Design review of a minibinder against RidA

The target was the enamine deaminase RidA from Alphaproteobacteria.

Target sequence: MIKRTGPYAGILHEVVEHNGVLYFGGMVADDLSLDMAGQARDVFRQADALLALHGSDRTRILSALVFLSDAALKQAFNEEWKRYFDAAHLPARAAVAISGLGEGVLLEIVFTAARA

Starting binder sequence: DEEFVQNVIATATVVKRYRERGALTPEIRERALKILSEARKRLVGLAGKSPNAAEALRMAIEQLEALQ

Folding the sequences together gives this model.
Amino acid sequence: MIKRTGPYAGILHEVVEHNGVLYFGGMVADDLSLDMAGQARDVFRQADALLALHGSDRTRILSALVFLSDAALKQAFNEEWKRYFDAAHLPARAAVAISGLGEGVLLEIVFTAARA
Amino acid sequence: DEEFVQNVIATATVVKRYRERGALTPEIRERALKILSEARKRLVGLAGKSPNAAEALRMAIEQLEALQ
Repeated sequence: MIKRTGPYAGILHEVVEHNGVLYFGGMVADDLSLDMAGQARDVFRQADALLALHGSDRTRILSALVFLSDAALKQAFNEEWKRYFDAAHLPARAAVAISGLGEGVLLEIVFTAARA
Repeated sequence: DEEFVQNVIATATVVKRYRERGALTPEIRERALKILSEARKRLVGLAGKSPNAAEALRMAIEQLEALQ
């Protein structure tokens, strides 16, 4: 009924599935030397890989919670966001600036998606 | 093209992590093997035209071949 995949550090699973909905753990870029646009593209590539491996795709993303290291970076993020999604498939979204994302981390995203 | 190669690289990274943690389910392995099959087809067409892209794809394919 509930499927849990990718245990990590004894504190979470990377993906939890219930009733055809995938709940992803927070995603941050692998290459933290990149600017906001680069880190966003890195996260989107990871998201595509996880979605495909779990039987979904970006057109099935339902919601996104976006954490930014600095509100001044939101416009650069939104430009990459608009390139990633077509307008018909934009998810429900909140984007907020916070402290404490970690050294070099400009962005963390939590997605949910419908499984195909 | 470039987007496909990067998607395969990202897939190989996730699969390696899942293998290391004992998290590969039969369904995930099957989906990863489909991606590997498509990557092999694309490599043939890419090898003579985009050497850097072909090399990156070949390395990602090697990581995924550990599933077989």

Every structure and binding outcome described here was predicted by computation, and none was measured.

The first mutant, Tyr18Leu/Ala23Leu, came out far behind the starting sequence in the prediction. Tyr18, on the binder's first helix, had rested against target Thr5 and hydrogen-bonded to target His54, while the binder's loop residue Ala23 had only grazed target Thr5, Gly6 and Pro7. Leucine cannot form that hydrogen bond, but the mutant could not be placed reliably on the target, and neither change could be blamed alone.

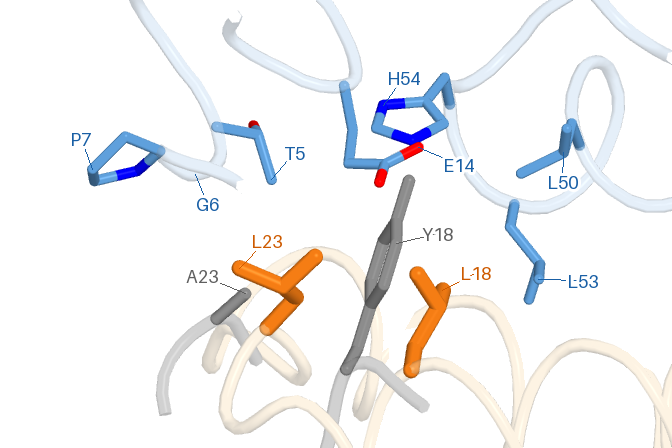
Tyr18Leu/Ala23Leu near target Thr5, Gly6, Pro7 and His54, with old side chains in gray, new ones in orange and target residues in blue. The close-ups each come from a single predicted structure, whose polar contacts are dashed; a bond that most other predictions lack is treated as absent in the text.

Ala32Ile, on the binder's second helix, fell behind the parent sequence. The isoleucine pressed against target Leu53, which alanine had hardly reached, but binder Thr11 lost Leu53 and binder Ile28 lost both Leu53 and target His54. Although binder Tyr18 picked up target Leu50, the added bulk seemed to displace more useful packing than it supplied.

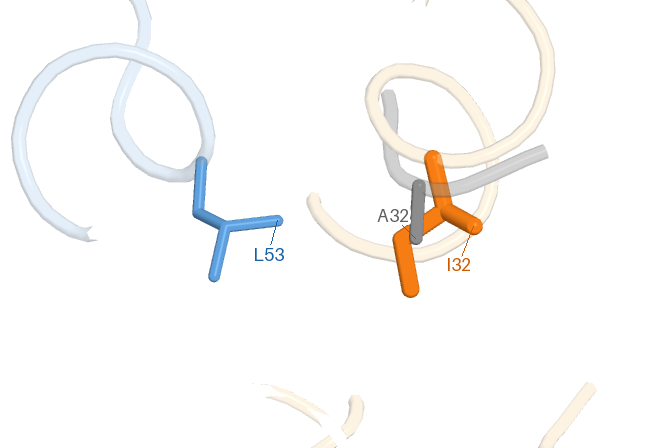
Ala32Ile beside target Leu53.

With Arg17Ala, the binder came out behind in the prediction. Arg17, on the first helix, had lain against target Glu14 and formed a salt bridge with it. Alanine made no lasting contact with the target, suggesting that the long, positively charged side chain had been useful.

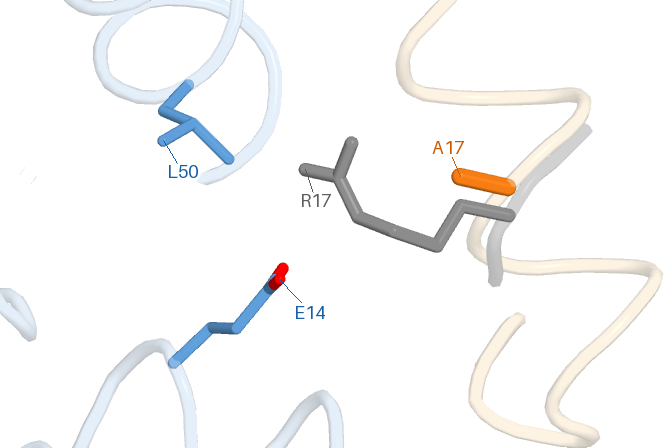
Arg17Ala with target Glu14 and Leu50.

The double mutant Arg17Lys/Ile28Val trailed the parent sequence. Lysine kept the positive charge but paired with target Asp30 instead of Glu14. On the second helix, valine kept isoleucine's contact with target Leu53 and gave up the one with His54. This mutant alone could not show which change mattered.

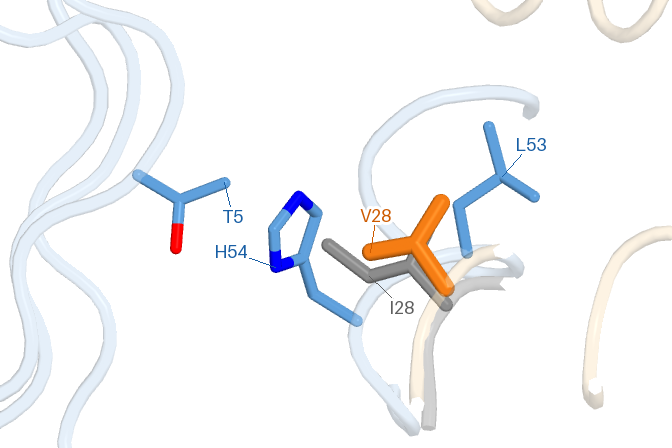
The Ile28Val change with target Thr5, Leu53 and His54.

Arg17Lys by itself also came out behind. The salt bridge and packing with target Glu14 disappeared, and the lysine merely brushed target Gln46. A positive charge was apparently not enough, perhaps because holding Glu14 took arginine's longer reach and broad guanidinium group.

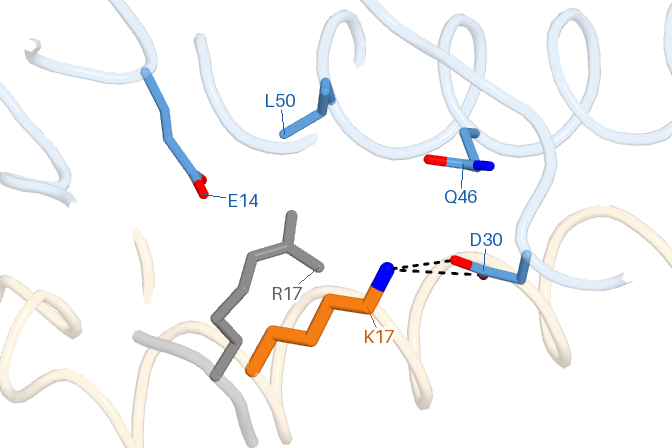
Arg17Lys among target Glu14, Asp30, Gln46 and Leu50.

The prediction put Asn7Met/Tyr18Arg, both on the first helix, behind the parent sequence. Methionine settled against target Asp48, which asparagine had only skimmed. Arginine kept tyrosine's hydrogen bond to target His54, exchanged target Thr5 for Gly6 and added a salt bridge to target Glu14. Binder Ala23 and Ile35 also gained target Pro7 and Ala52, respectively, and binder Glu3 no longer sat near the like charge of Asp48. These mostly favorable-looking contacts did not explain the result.

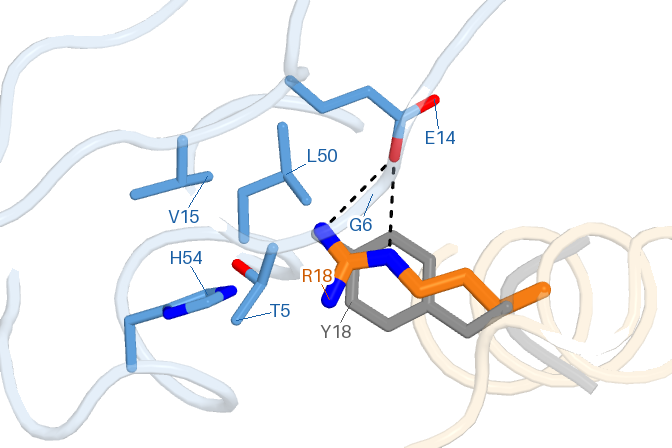
The Tyr18Arg change with target Thr5, Gly6, Glu14 and His54.

Arg31His, on the second helix, finished behind the parent sequence. Histidine still lay across target Leu53, His54 and Gly55, at the end of a target helix, but lacked arginine's hydrogen bond to the Leu53 backbone. Carbonyl groups exposed at a helix end suit a long, positively charged donor, so that bond was the likely loss.

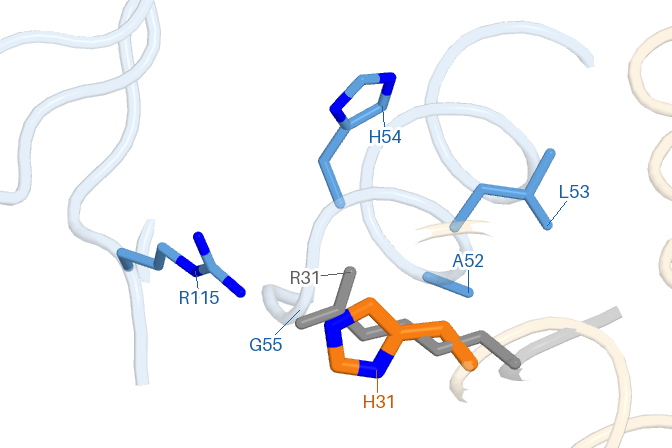
Arg31His beside target Ala52, Leu53, His54 and Gly55.

Ile28Thr came out behind in the prediction. Isoleucine had fitted against target Leu53 and His54, whereas threonine scarcely reached either. Threonine is branched like isoleucine but carries a hydroxyl, which probably made it a poor partner for the nonpolar leucine.

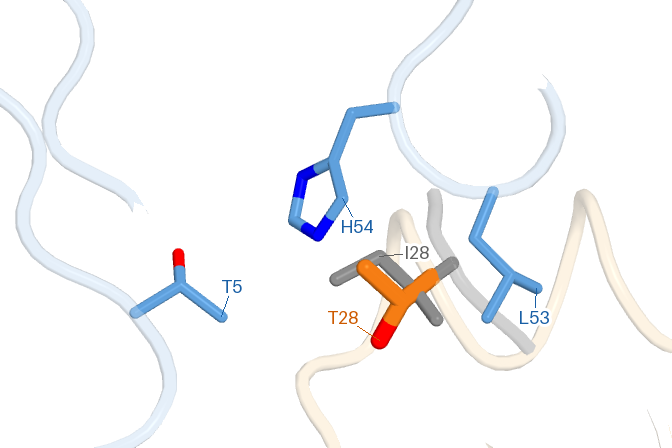
Ile28Thr with target Thr5, Leu53 and His54.

Thr11Val, on the first helix, came out ahead in the prediction. Valine retained threonine's contact with target Leu53 and added target Ala49. Replacing a hydroxyl with a methyl group leaves the shape nearly the same, so the gain plausibly came from a better match to this hydrophobic face of the target helix. The change became part of the parent sequence.

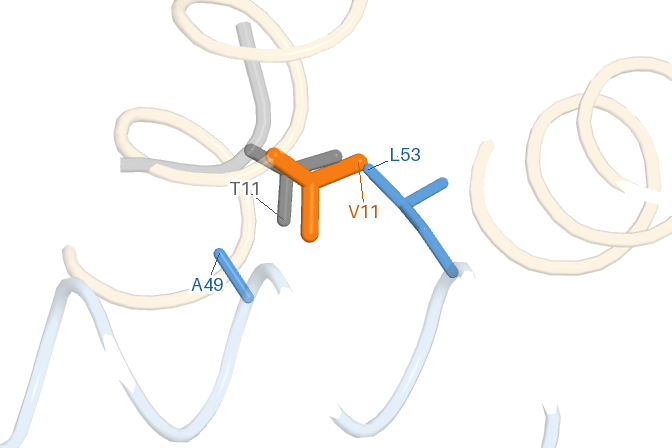
Thr11Val beside target Ala49 and Leu53.

Ile28Tyr/Arg31Phe landed far behind the new parent sequence. The original residues had together covered target Leu53, His54 and Gly55, and the mutant had no dependable placement on the target. Two aromatic rings may have crowded the site, and phenylalanine could not replace arginine's hydrogen bond to the target backbone, but the effects could not be separated.

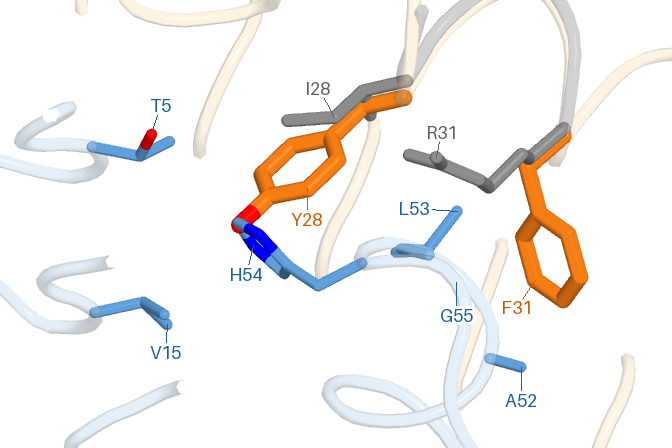
Ile28Tyr/Arg31Phe laid onto the parent sequence's pose, with target Leu53, His54 and Gly55.

For Glu27Phe, on the second helix, the prediction was far behind that of the parent sequence. Glutamate had only grazed target Lys3, while phenylalanine leaned on target His54. Binder Arg31 in turn lost His54, and its hydrogen bond moved from the backbone of target Leu53 to that of Ala52. The ring seemed to gain its contact by disturbing the arginine.

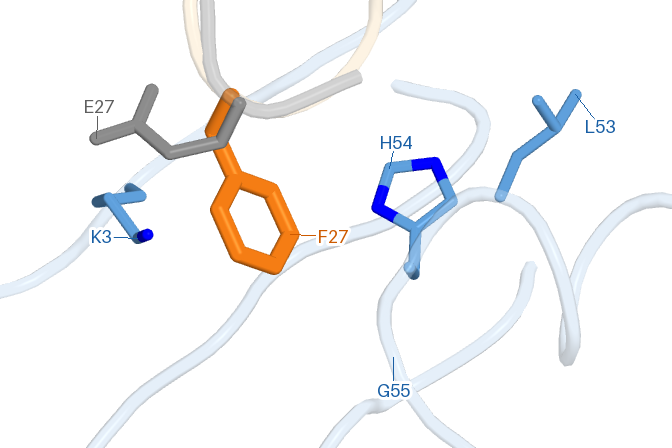
Glu27Phe with target Lys3, Leu53, His54 and Gly55.

Ile28Val alone came out about level with the parent sequence and was not carried forward. Valine held target Leu53 and let go of His54, while binder Tyr18 gained target Gly6. A smaller nonpolar residue thus appeared sufficient, which pointed to polarity as the trouble with threonine here, and to the lysine as the trouble in Arg17Lys/Ile28Val.

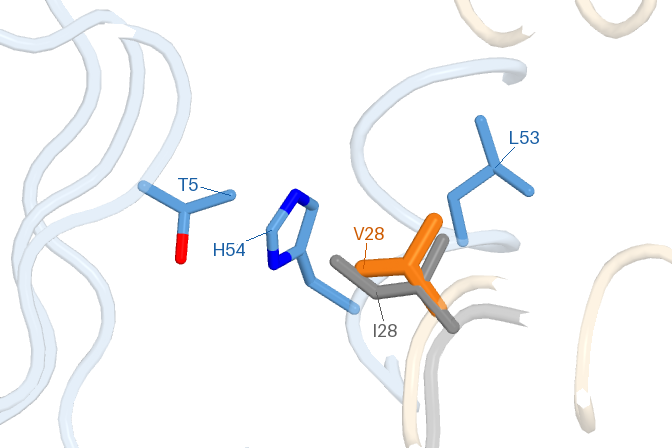
Ile28Val beside target Thr5, Leu53 and His54.

The mutant Tyr18Thr/Ala32Met fell far behind in the prediction. No trustworthy arrangement of the complex emerged, so its contacts could not be read. Threonine may have been too short to replace tyrosine at target Thr5 and His54, and methionine may have crowded target Leu53, but neither change was tested alone.

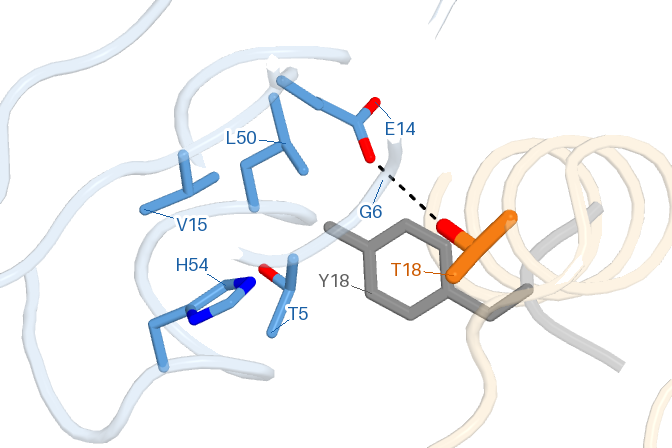
The Tyr18Thr change with target Thr5, Gly6 and His54.

Ile28Gln ended up behind the parent sequence. Glutamine stayed against target Leu53 and hydrogen-bonded to target Thr5, but left His54. Binder Tyr18 gained target Gly6 and Leu53, while binder Val11 lost Leu53. The new hydrogen bond apparently did not make up for putting a polar group into this hydrophobic cluster.

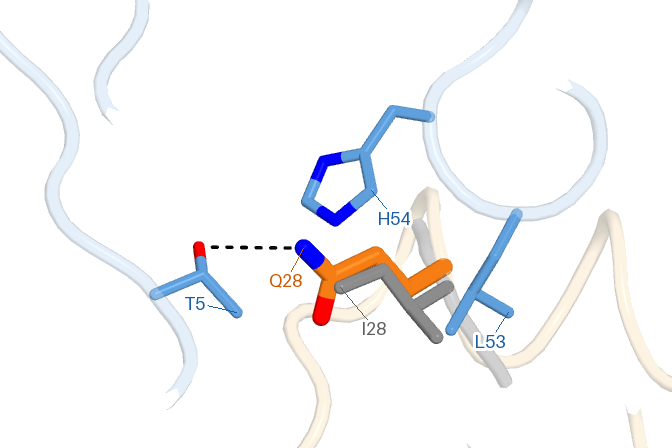
Ile28Gln with target Thr5, Leu53 and His54.

The prediction placed Arg31Lys behind the parent sequence. Lysine remained against target Leu53 and Gly55 but lost His54 and the hydrogen bond to the Leu53 backbone, while binder Tyr18 gained target Gly6. Histidine had preserved the packing and lysine preserved the charge, so the missing hydrogen bond was the likeliest common cause.

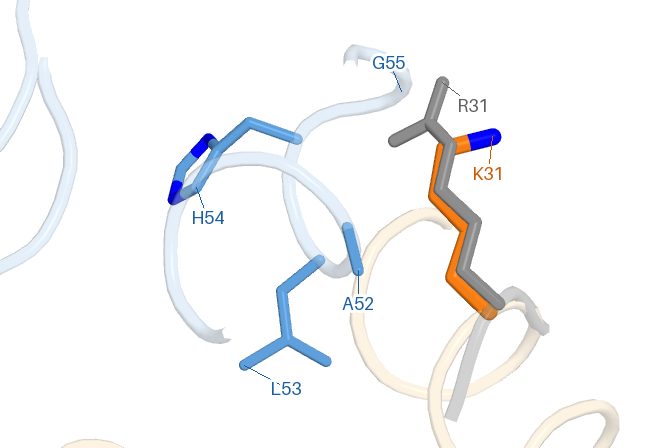
Arg31Lys beside target Ala52, Leu53, His54 and Gly55.

Asn7Phe/Asn52Arg came out far ahead in the prediction. Where binder Asn7 had hardly touched target Asp48, phenylalanine lay against both Asp48 and target Ala52, and binder Ile35 also closed onto Ala52. Binder position 52, on the third helix, had no stable target contact before or after. The contacts suggested that the ring extended the hydrophobic interface along the target helix, although no mutant isolated its contribution. Both changes entered the parent sequence.

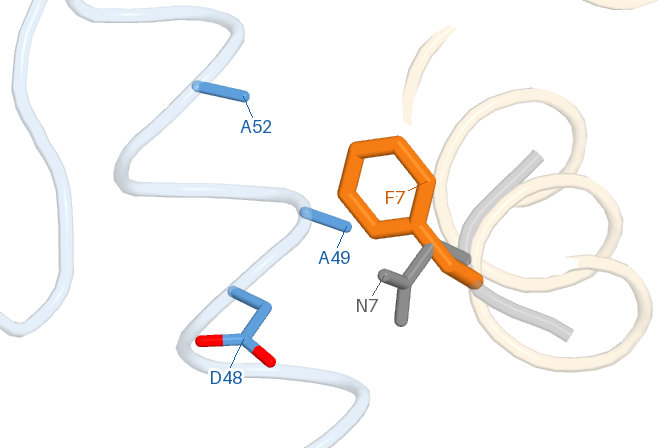
The Asn7Phe change with target Asp48, Ala49 and Ala52.

Against this parent sequence, Arg17Lys/Ile28Asp came out far behind. Lysine lost the salt bridge to target Glu14 and only skimmed target Asp30. Aspartate paired with target Lys3 and stayed against Leu53, but left His54. Binder Tyr18 gained target Gly6 and Leu53, whereas binder Val11 and Val14 lost Leu53 and binder Ile35 lost target Ala52. A charge beside the hydrophobic cluster probably compounded the cost already seen for the lysine.

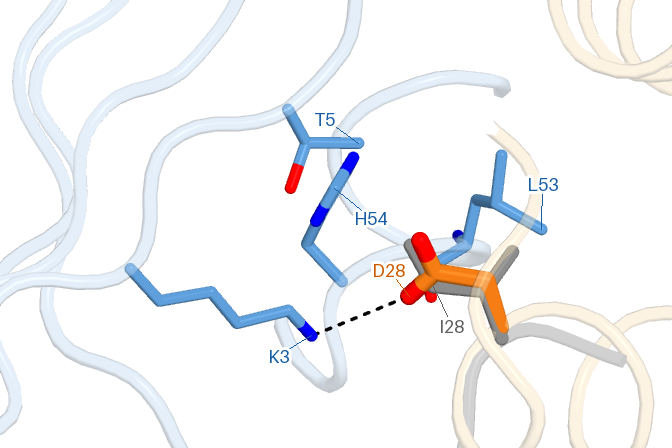
The Ile28Asp change with target Lys3, Thr5, Leu53 and His54.

Gln6Asn, on the first helix, ran about even with the parent sequence and was not kept. Both amide side chains rested against target Arg45, so this contact seemed to tolerate shortening by one carbon.

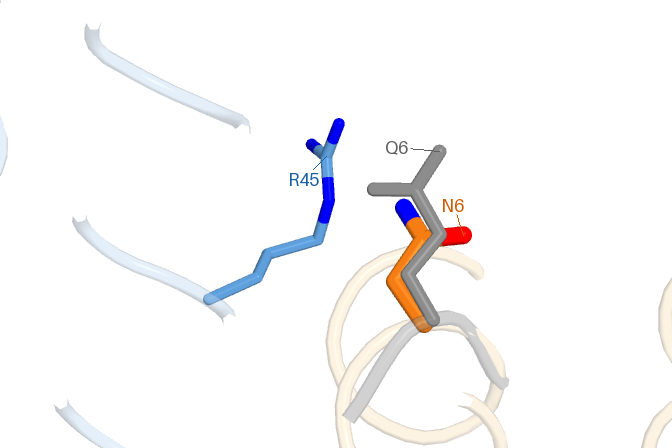
Gln6Asn beside target Arg45.

Ala32Val came out behind in the prediction. Valine turned alanine's glancing contact with target Leu53 into a close one, and binder Tyr18 gained target Leu50 and Leu53, but binder Val11 and Arg31 lost their packing against Leu53. As with isoleucine, a larger residue here appeared to compete with side chains already around that leucine.

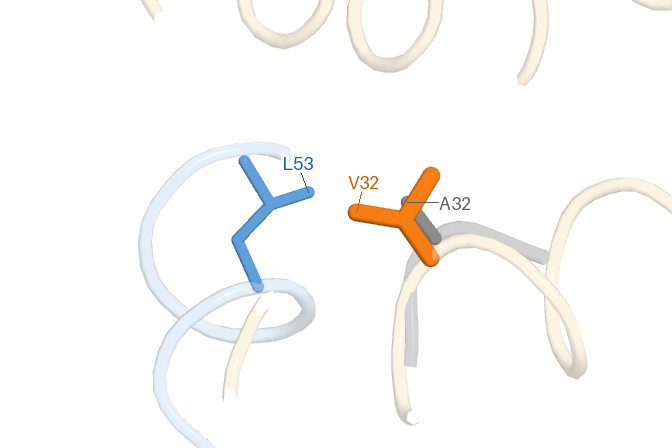
Ala32Val beside target Leu53.

The best design overall was Asn7Phe/Thr11Val/Asn52Arg, which came out far ahead of the starting sequence and had a confidently predicted interface.

Final binder sequence: DEEFVQFVIAVATVVKRYRERGALTPEIRERALKILSEARKRLVGLAGKSPRAAEALRMAIEQLEALQ

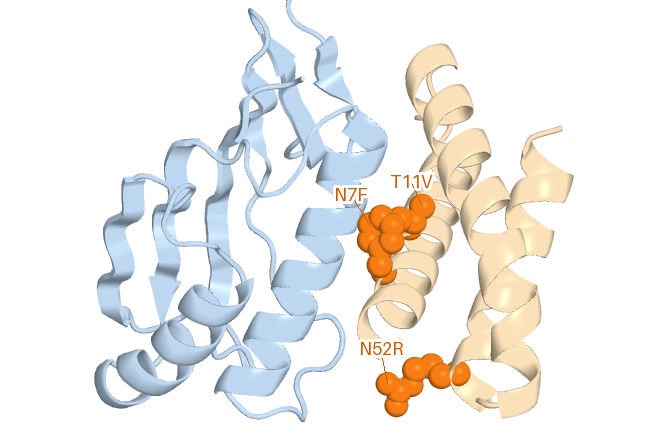
The whole final complex, with the target in pale blue, the binder in pale orange and the side chains of Asn7Phe/Thr11Val/Asn52Arg as orange spheres.

The predictions favored a binder that covered the target helix from Asp48 to His54 with nonpolar side chains, centered on target Leu53. Binder Val11, Val14, Val15 and Ile28 surrounded that leucine. Binder position 11 did better with valine than threonine, and position 28 accepted isoleucine or valine. Binder Phe7 and Ile35 extended the cover to target Ala52, though the large predicted gain belonged to Phe7 and Arg52 as a pair. Binder position 6 took either glutamine or asparagine.

Around this core, the predictions favored arginine at binder position 17 for a salt bridge to target Glu14, which binder Arg21 also engaged, and arginine at position 31 for a hydrogen bond to the backbone of target Leu53. Lysine replaced neither. Binder Tyr18, reaching target Thr5 and His54, seemed worth keeping, although it was only ever replaced alongside another change. The changes to avoid were polar or charged residues at binder position 28, larger side chains in place of Ala32, and phenylalanine at position 27. Near target Leu53 and His54, a new contact repeatedly came at the expense of existing ones.